# Reading a minibinder interface, swap by swap

The binder covers a surface made of a helix rich in isoleucine, a pair of strands joined by an acidic turn, and neighbouring loops. This surface belongs to the target, a ribosomal subunit interface protein from Pseudobdellovibrionaceae.

Target sequence: METPSQPQIDLDNIGPEVRSYIYQAMLDFQPFTTSSTQVAVVAKDPMKLLKLEEYLDQDPKLLRKSWRISIALSEDGTQIEEEAVHEDIYVAIRLAKDKLVKTLTEIQDQIISSQDRVIQIKTALDGNQMH

Starting minibinder, 94 residues: SILDMNPYEVLSNLSSLSSAEFEGGTVLIRGRLKSGVDVEVLLEKDNKKGKAYVYIKSSDGEEVKLELPLPAYISIRARMKRVVFRLREEARRQ

Modelled complex:
């Protein structure tokens, strides 16, 4: 039997309460994963965002105090990653998780709505017969 | 009819499994739907094009090919692995 997926948590100076919160947040996207899915929760340098146009007007003192949290799912070299920035580490984790769940839900909707593409193909095939 | 089903519906309607192969970026499963129809479900990806591909063939001659964004590979592969695990566990308990 496969071992349950264990996240790689690369966050400096966090206590057990924050770690527990990460495990709770993972429950929201667990249905999209298996034991072979690698989950990584990583703190990135928020100051590197000042190189980006959408962050040019951000207060560097505020960004320096902020957590930039990334949550990534990886499978066989394919990755989905979302990140968020916030002064409060719990908020940064929650926002990153919310973005990841939204992305996964949109992907699920694309898979489910693939019937529109199949239905279009079926309609061309079915133009010569009745169901 | 597999022409009326999305990939998740096909996978959820499998009642038995004859084979499952997870090799690199390719997943191929063969099984039987609750209707008694045999199917092959093939999942592939192309990193350069940023696409995932699902190909489904049925023993009654229907064929479906779907092109999806690359991130869909993660979700479909996960679903395929869970379905394979479930069907193998059900077969072991028989």
């Amino acid at each position: 039997m496969e071992t349950p997926s264990q996240p790689q948590i690369d966050l400096d100076n966090i206590g057990p309460e924050v770690r527990s919160y990460i495990y709770q947040a993972m429950l929201d996207f667990q249905p999209f994963t298996t034991s072979s899915t690698q989950v990584a929760v990583v703190a990135k340098d928020p100051m590197k965002l000042l190189k980006l146009e959408e962050y040019l007007d951000q207060d560097p003192k505020l960004l320096r105090k902020s957590w930039r949290i990334s949550i990534a799912l990886s499978e066989d070299g394919t990755q989905i990653e979302e990140e968020a920035v916030h002064e409060d580490i719990y908020v940064a984790i929650r926002l990153a998780k919310d973005k990841l769940v939204k992305t996964l839900t949109e992907i699920q909707d694309q898979i489910i709505s693939s019937q529109d593409r199949v239905i279009q193909i079926k309609t061309a095939l079915d133009g010569n017969q009745m169901h | 009819s597999i022409l009326d089903m999305n990939p998740y519906e096909v996978l959820s309607n499998l009642s038995s499994l004859s084979s499952a192969e997870f090799e690199g970026g390719t997943v191929l499963i063969r099984g039987r739907l609750k209707s008694g129809v045999d199917v092959e479900v093939l999942l592939e990806k192309d990193n350069k094009k940023g696409k995932a591909y699902v190909y489904i063939k049925s023993s009654d001659g229907e064929e479906v090919k779907l092109e999806l964004p690359l991130p869909a590979y993660i979700s479909i592969r996960a679903r395929m692995k869970r379905v394979v695990f479930r069907l193998r566990e059900e077969a072991r308990r028989q």

At the start, the binder's second helix lies against target Thr33, Glu75, Thr78, Ile80 and Ile111. Its first helix also reaches target Ile111, and its fifth strand meets target Ser114 and Val118. Each variant makes one swap in the binder, starting from the best design so far, and is compared with that design. All structures and outcomes here are computed predictions, with no experimental testing behind them.

## 1. Asn47→Asp

Q: Binder Asn47 sits in a loop and only grazes target Thr78. What does Asn47→Asp do?

A: Predicted binding stays about the same, so the starting design stands. Aspartate grazes the same threonine. Elsewhere, target Asp76 gains a salt bridge to binder Arg77 and loses a hydrogen bond to the backbone of binder Gly25, changes that may offset each other.

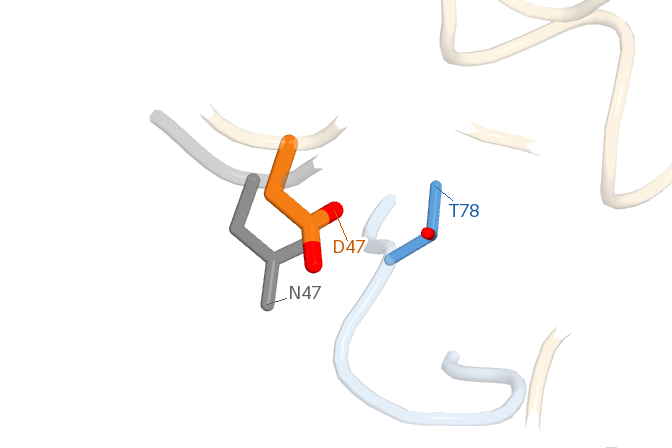
Asn47→Asp beside target Thr78, with the old side chain gray, the new one orange and the target blue. The close-ups each come from a single predicted structure, whose polar contacts are dashed; the description keeps to bonds found in a majority of the models.

## 2. Leu68→Tyr

Q: On the binder's fifth strand, Leu68 makes only glancing contact with target Gln110, Ile111 and Ser114. How does Leu68→Tyr fare?

A: It is predicted to strengthen binding and is carried forward. Tyrosine rests against target Ile111, probably because its broad ring reaches hydrophobic surface that leucine covers poorly. Binder Tyr73 and Arg77 also gain contacts with target Asp76, while binder Gly25, Pro71 and Ala72 give up contacts.

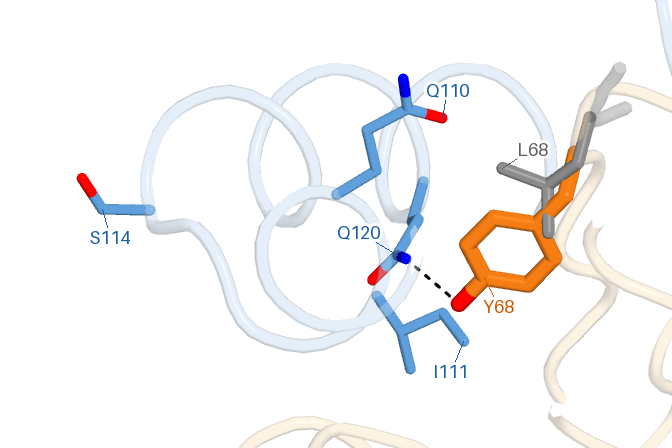
Leu68→Tyr with target Gln110, Ile111, Ser114 and Gln120.

## 3. Glu67→Tyr

Q: Next door, binder Glu67 has no lasting contact with the target. What follows from Glu67→Tyr?

A: Little change in binding is predicted, and the swap is not kept. The ring meets target Val118, but this added contact apparently contributes little.

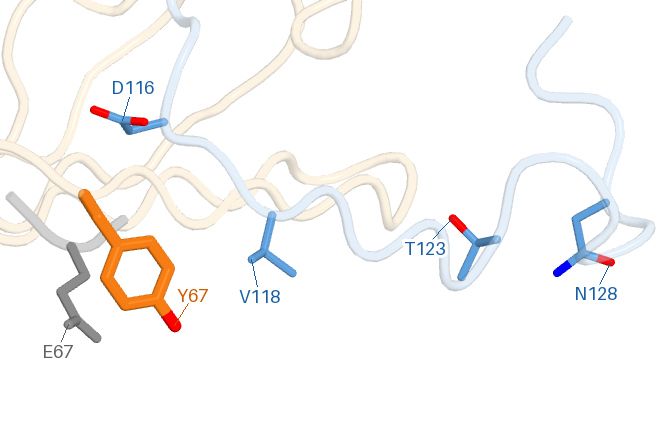
Glu67→Tyr with target Asp116, Val118, Thr123 and Asn128.

## 4. Asn47→Asp

Q: With Tyr68 now in the binder, its loop residue Asn47 still just brushes target Thr78. What does Asn47→Asp do in this setting?

A: This time the swap is predicted to strengthen binding, and it joins the best design so far. Aspartate still only brushes the threonine, so the contacts do not explain the gain. The same swap can rank differently in a different background.

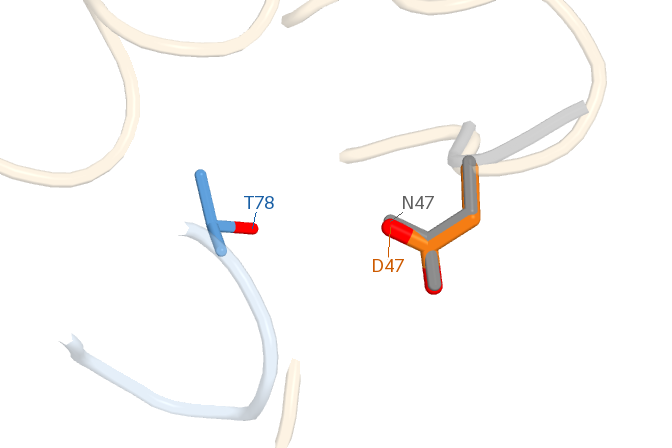
Asn47→Asp near target Thr78, with the old binder overlaid on the new pose.

## 5. Ser75→Val

Q: Ser75, in the binder's second helix, is scarcely in contact with target Leu104 and Ile107. What is the effect of Ser75→Val?

A: Stronger binding is predicted, and valine is retained. It nestles against target Phe32, Ile107 and Ile111. A branched, nonpolar side chain likely suits this oily patch better than a small hydroxyl group does. Farther away, binder Leu3, Tyr8 and Tyr53 pick up target Ile121, Gln108 and Ile119, respectively.

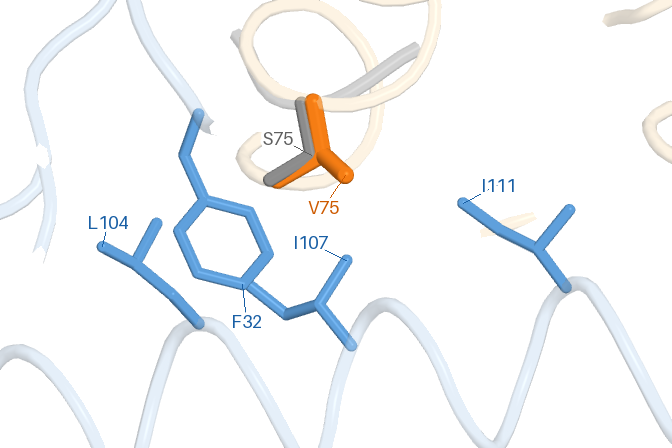
Ser75→Val with target Phe32, Leu104, Ile107 and Ile111.

## 6. Phe85→Lys

Q: Later in that helix, binder Phe85 leans on target Met1. How does Phe85→Lys compare?

A: The two are about level in predicted binding, and phenylalanine stays. Lysine only skims target Met1 and Glu2, which suggests that the ring's contact with the tip of the target chain matters little.

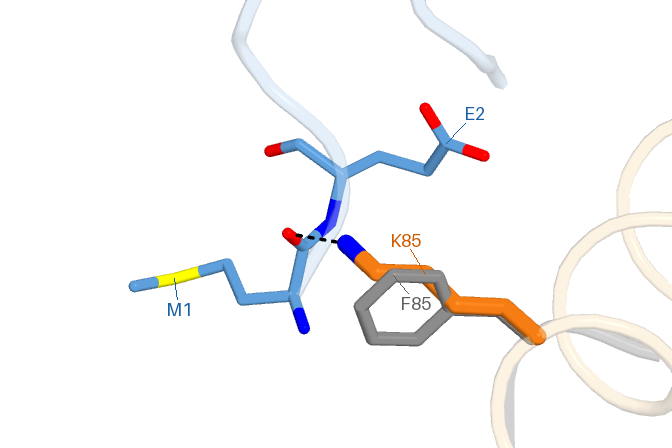
Phe85→Lys with target Met1 and Glu2.

## 7. Glu63→Tyr

Q: Binder Glu63, on the fifth strand, lies against target Lys122, and their backbones are hydrogen bonded. What happens with Glu63→Tyr?

A: Binding is predicted to hold steady, and the swap is set aside. Tyrosine preserves both interactions and also touches target Gln120. Backbone pairing needs no particular side chain, which may explain the tolerance.

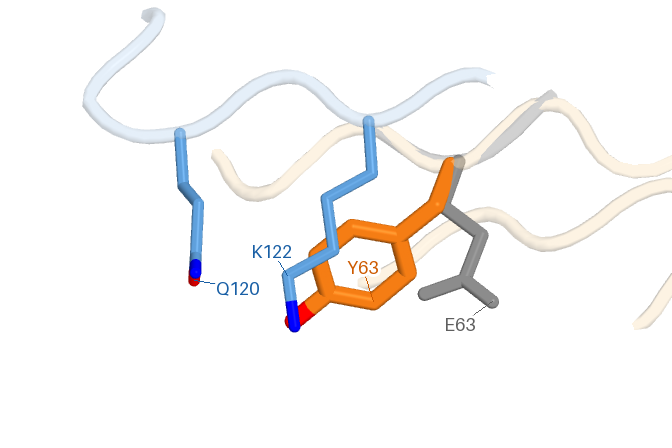
Glu63→Tyr with target Gln120 and Lys122.

## 8. Glu23→Arg

Q: Glu23, on the binder's first strand, has marginal contact with target Asp76. What comes of the charge reversal Glu23→Arg?

A: It makes no clear difference to predicted binding and is dropped. Arginine remains at the fringe of the aspartate, perhaps too distant to benefit from its opposite charge. Binder Arg77 loses its hydrogen bond to target Ser36.

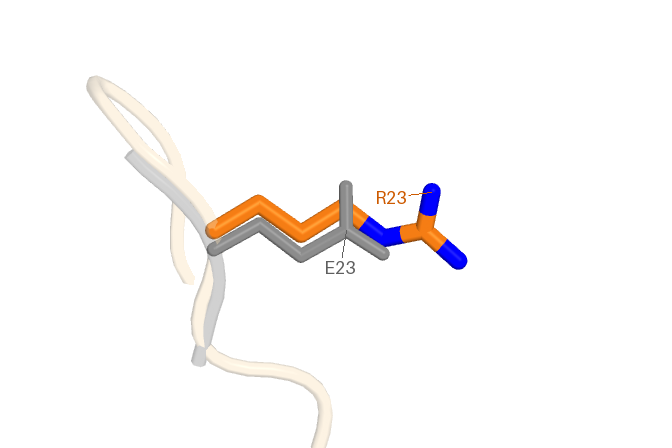
Glu23→Arg, with no target residue near enough to be drawn.

## 9. Ala78→Ile

Q: Binder Ala78, in the second helix, sits against target Phe32 and Thr33. How does Ala78→Ile turn out?

A: The swap is predicted to weaken binding greatly, so alanine remains. Isoleucine touches the same residues plus target Thr34, but contacts shift elsewhere: some form, while binder Leu3 and Tyr53 lose target Ile121 and Ile119. The likely cause is crowding, with a bulky side chain wedged where the helix closely approaches the target loop.

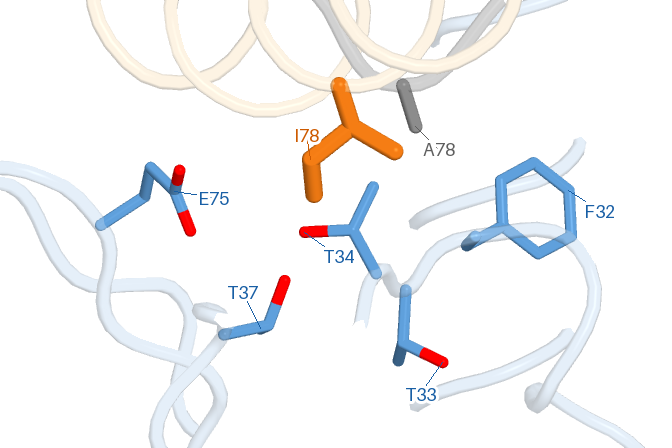
Ala78→Ile with target Phe32, Thr33, Thr34, Thr37 and Glu75.

## 10. Val64→Ala

Q: On the fifth strand, binder Val64 contacts target Val118. What does Val64→Ala change?

A: Predicted binding is much as before, and valine is left in place. Alanine has no stable target contact, and the backbone bonds from binder Glu63 to target Lys122 and binder Lys65 to target Ile119 disappear. This stretch may contribute less than its contacts suggest.

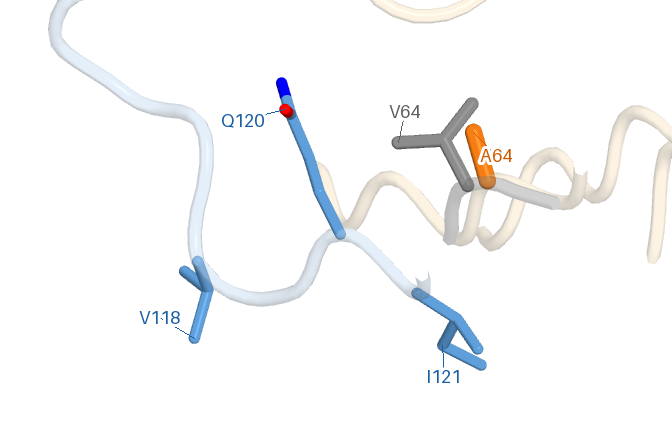
Val64→Ala with target Val118, Gln120 and Ile121.

## 11. Leu70→Phe

Q: Binder Leu70 rests on target Thr78 at the start of the second helix. What is expected of Leu70→Phe?

A: Binding is predicted to weaken, and the swap is rejected. Phenylalanine still meets the threonine, but hydrogen bonds from binder Lys45 to target Thr78 and binder Arg77 to target Ser36 are lost. The larger, rigid ring may nudge these polar partners out of alignment.

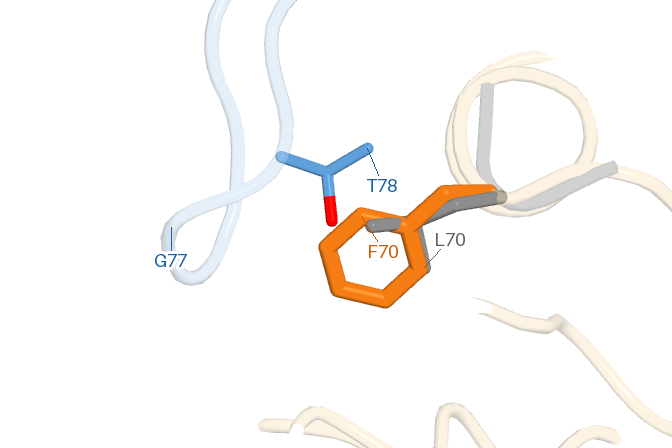
Leu70→Phe with target Gly77 and Thr78.

## 12. Asn6→Gly

Q: The binder's loop residue Asn6 touches target Ile112 and hydrogen bonds to its backbone. Does Asn6→Gly alter the picture?

A: Computed binding hardly moves, so asparagine stays. Glycine merely grazes target Arg117, which gains a hydrogen bond to the backbone of binder Met5. Such rearrangement may compensate for contacts lost here and along the binder's strands.

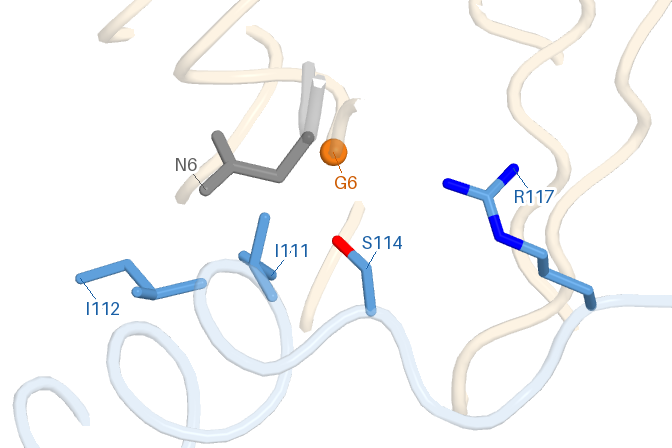
Asn6→Gly with target Ile111, Ile112, Ser114 and Arg117.

## 13. Lys65→Trp

Q: Binder Lys65, on the fifth strand, lies alongside target Ile119 and pairs with the backbone of target Ile119 and Gln120. What results from Lys65→Trp?

A: The variant is predicted to bind about equally well and is not adopted. Tryptophan hardly reaches the isoleucine, and the pairing is gone, as is that between binder Gly61 and target Ala124. The contacts do not explain why these losses cost so little.

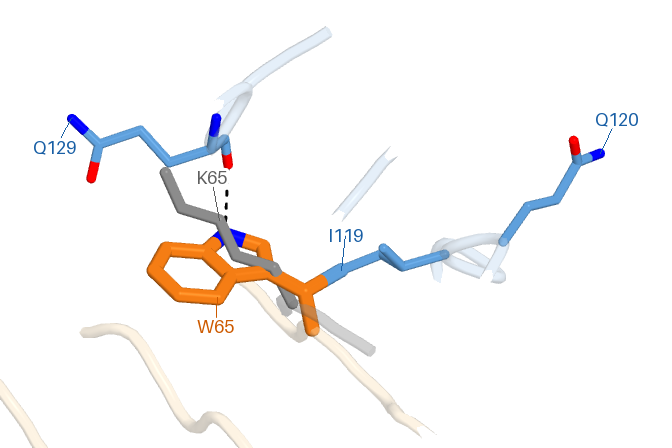
Lys65→Trp with target Ile119, Gln120 and Gln129.

## 14. Pro71→Ser

Q: Early in the second helix, binder Pro71 touches target Ile80. How does Pro71→Ser perform?

A: No real shift in binding is predicted, and proline remains. Serine keeps the contact, so a compact side chain seems sufficient even without the ring.

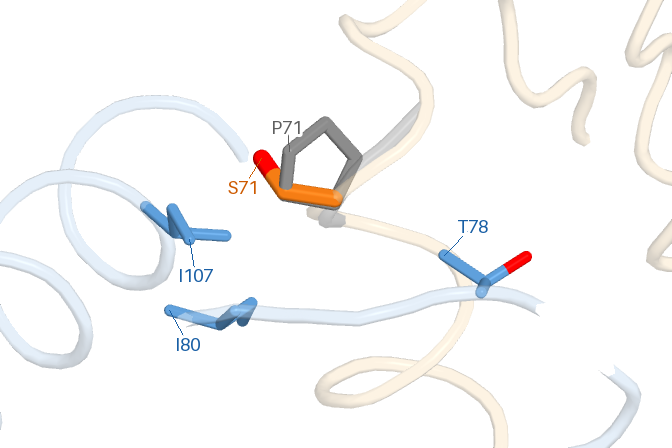
Pro71→Ser with target Thr78, Ile80 and Ile107.

## 15. Glu63→Gln

Q: Binder Glu63 lies against target Lys122, paired backbone to backbone. What if Glu63→Gln removes its charge?

A: Predicted binding is essentially unchanged, and the swap is passed over. Glutamine maintains both interactions, as tyrosine does, suggesting that the negative charge is dispensable despite the nearby lysine.

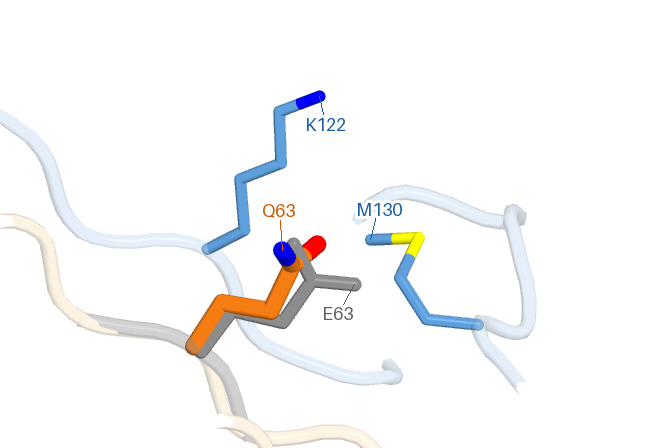
Glu63→Gln with target Lys122 and Met130.

## 16. Arg82→Lys

Q: From the second helix, binder Arg82 touches target Pro31 and hydrogen bonds to the backbone of target Gln30, Pro31 and Thr33. Where does Arg82→Lys rank?

A: It roughly ties in predicted binding, so arginine stays. Lysine bonds to the backbone of target Pro31 and Thr33 and rests against target Thr34. Either long, positive side chain can apparently serve this loop's carbonyl groups.

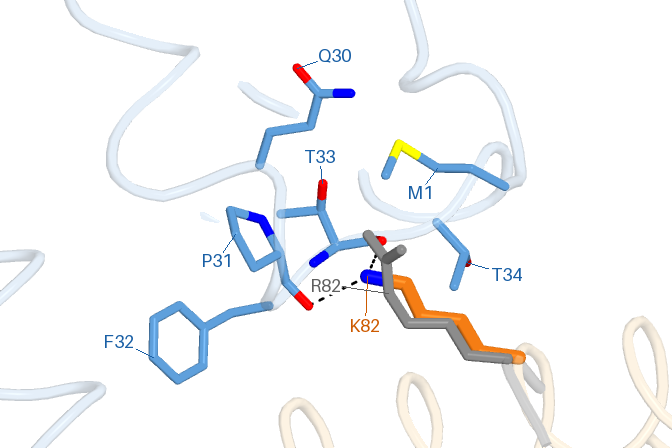
Arg82→Lys with target Met1 and Gln30 through Thr34.

## 17. Pro69→Ala

Q: Binder Pro69 ends the fifth strand, lightly brushing target Gln110 and Arg117. What does Pro69→Ala bring?

A: The predicted effect on binding is negligible, and the swap is not taken up. Alanine makes no persistent target contact, but there is probably little to lose at this position.

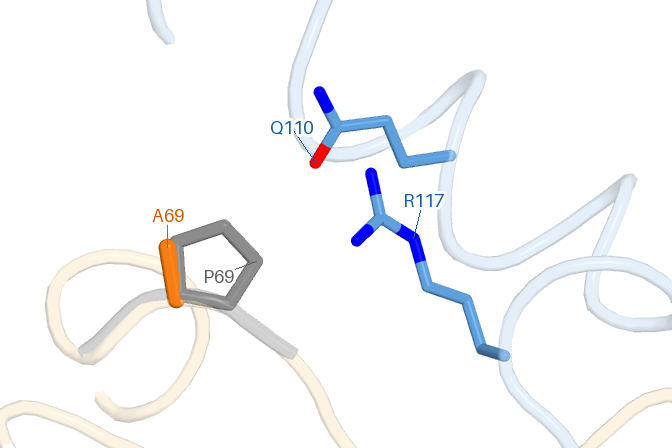
Pro69→Ala with target Gln110 and Arg117.

## 18. Lys65→Arg

Q: Binder Lys65 contacts target Ile119 and shares backbone bonds with it and target Gln120. How does Lys65→Arg, which keeps the charge, compare?

A: Binding is expected to be similar, and lysine is kept. Arginine has no steady partner on the target, and binder Gly61 and Glu63 lose their backbone pairing too. As with tryptophan, the result suggests that this pairing carries little weight.

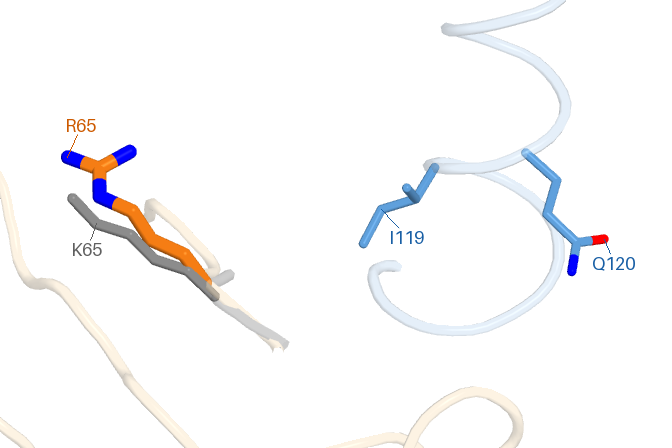
Lys65→Arg with target Ile119 and Gln120.

## What this target wants from a binder

The best design overall is variant 5, which carries Asn47→Asp/Leu68→Tyr/Ser75→Val and is predicted to bind far more strongly than the start.

Final sequence: SILDMNPYEVLSNLSSLSSAEFEGGTVLIRGRLKSGVDVEVLLEKDDKKGKAYVYIKSSDGEEVKLEYPLPAYIVIRARMKRVVFRLREEARRQ

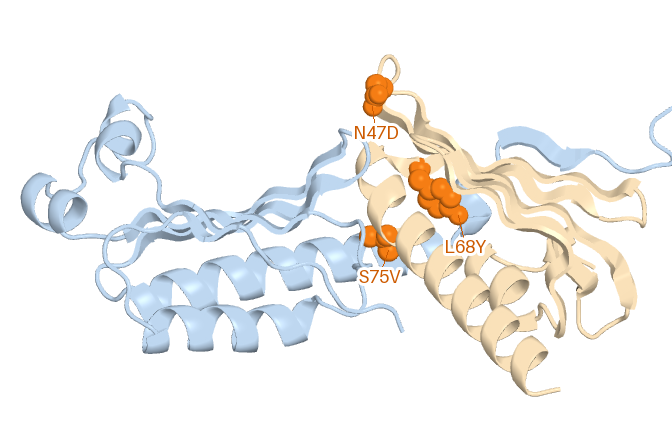
The final complex, with the target pale blue, the binder pale orange and the side chains changed by Asn47→Asp/Leu68→Tyr/Ser75→Val as orange spheres.

The predictions favor nonpolar cover for target Phe32, Ile107 and Ile111. Binder Val75 reaches across this patch, while binder Tyr68 joins Pro7, Tyr8 and Ile76 around target Ile111. Aspartate at binder position 47 is favored once Tyr68 is present, for no evident structural reason.

Around the patch, the favored design offers polar partners. Binder Lys45, Tyr73 and Arg77 engage the target's acidic turn and its flanks, although no swap tests them directly. Binder position 82 can address the target loop's backbone with either arginine or lysine.

Binder positions 6, 23, 63, 64, 65, 67, 69, 71 and 85 tolerate the swaps tried, without predicted gain. What the predictions disfavor is extra bulk where the second helix already fits closely: leucine is preferred to phenylalanine at binder position 70 and, above all, alanine to isoleucine at binder position 78.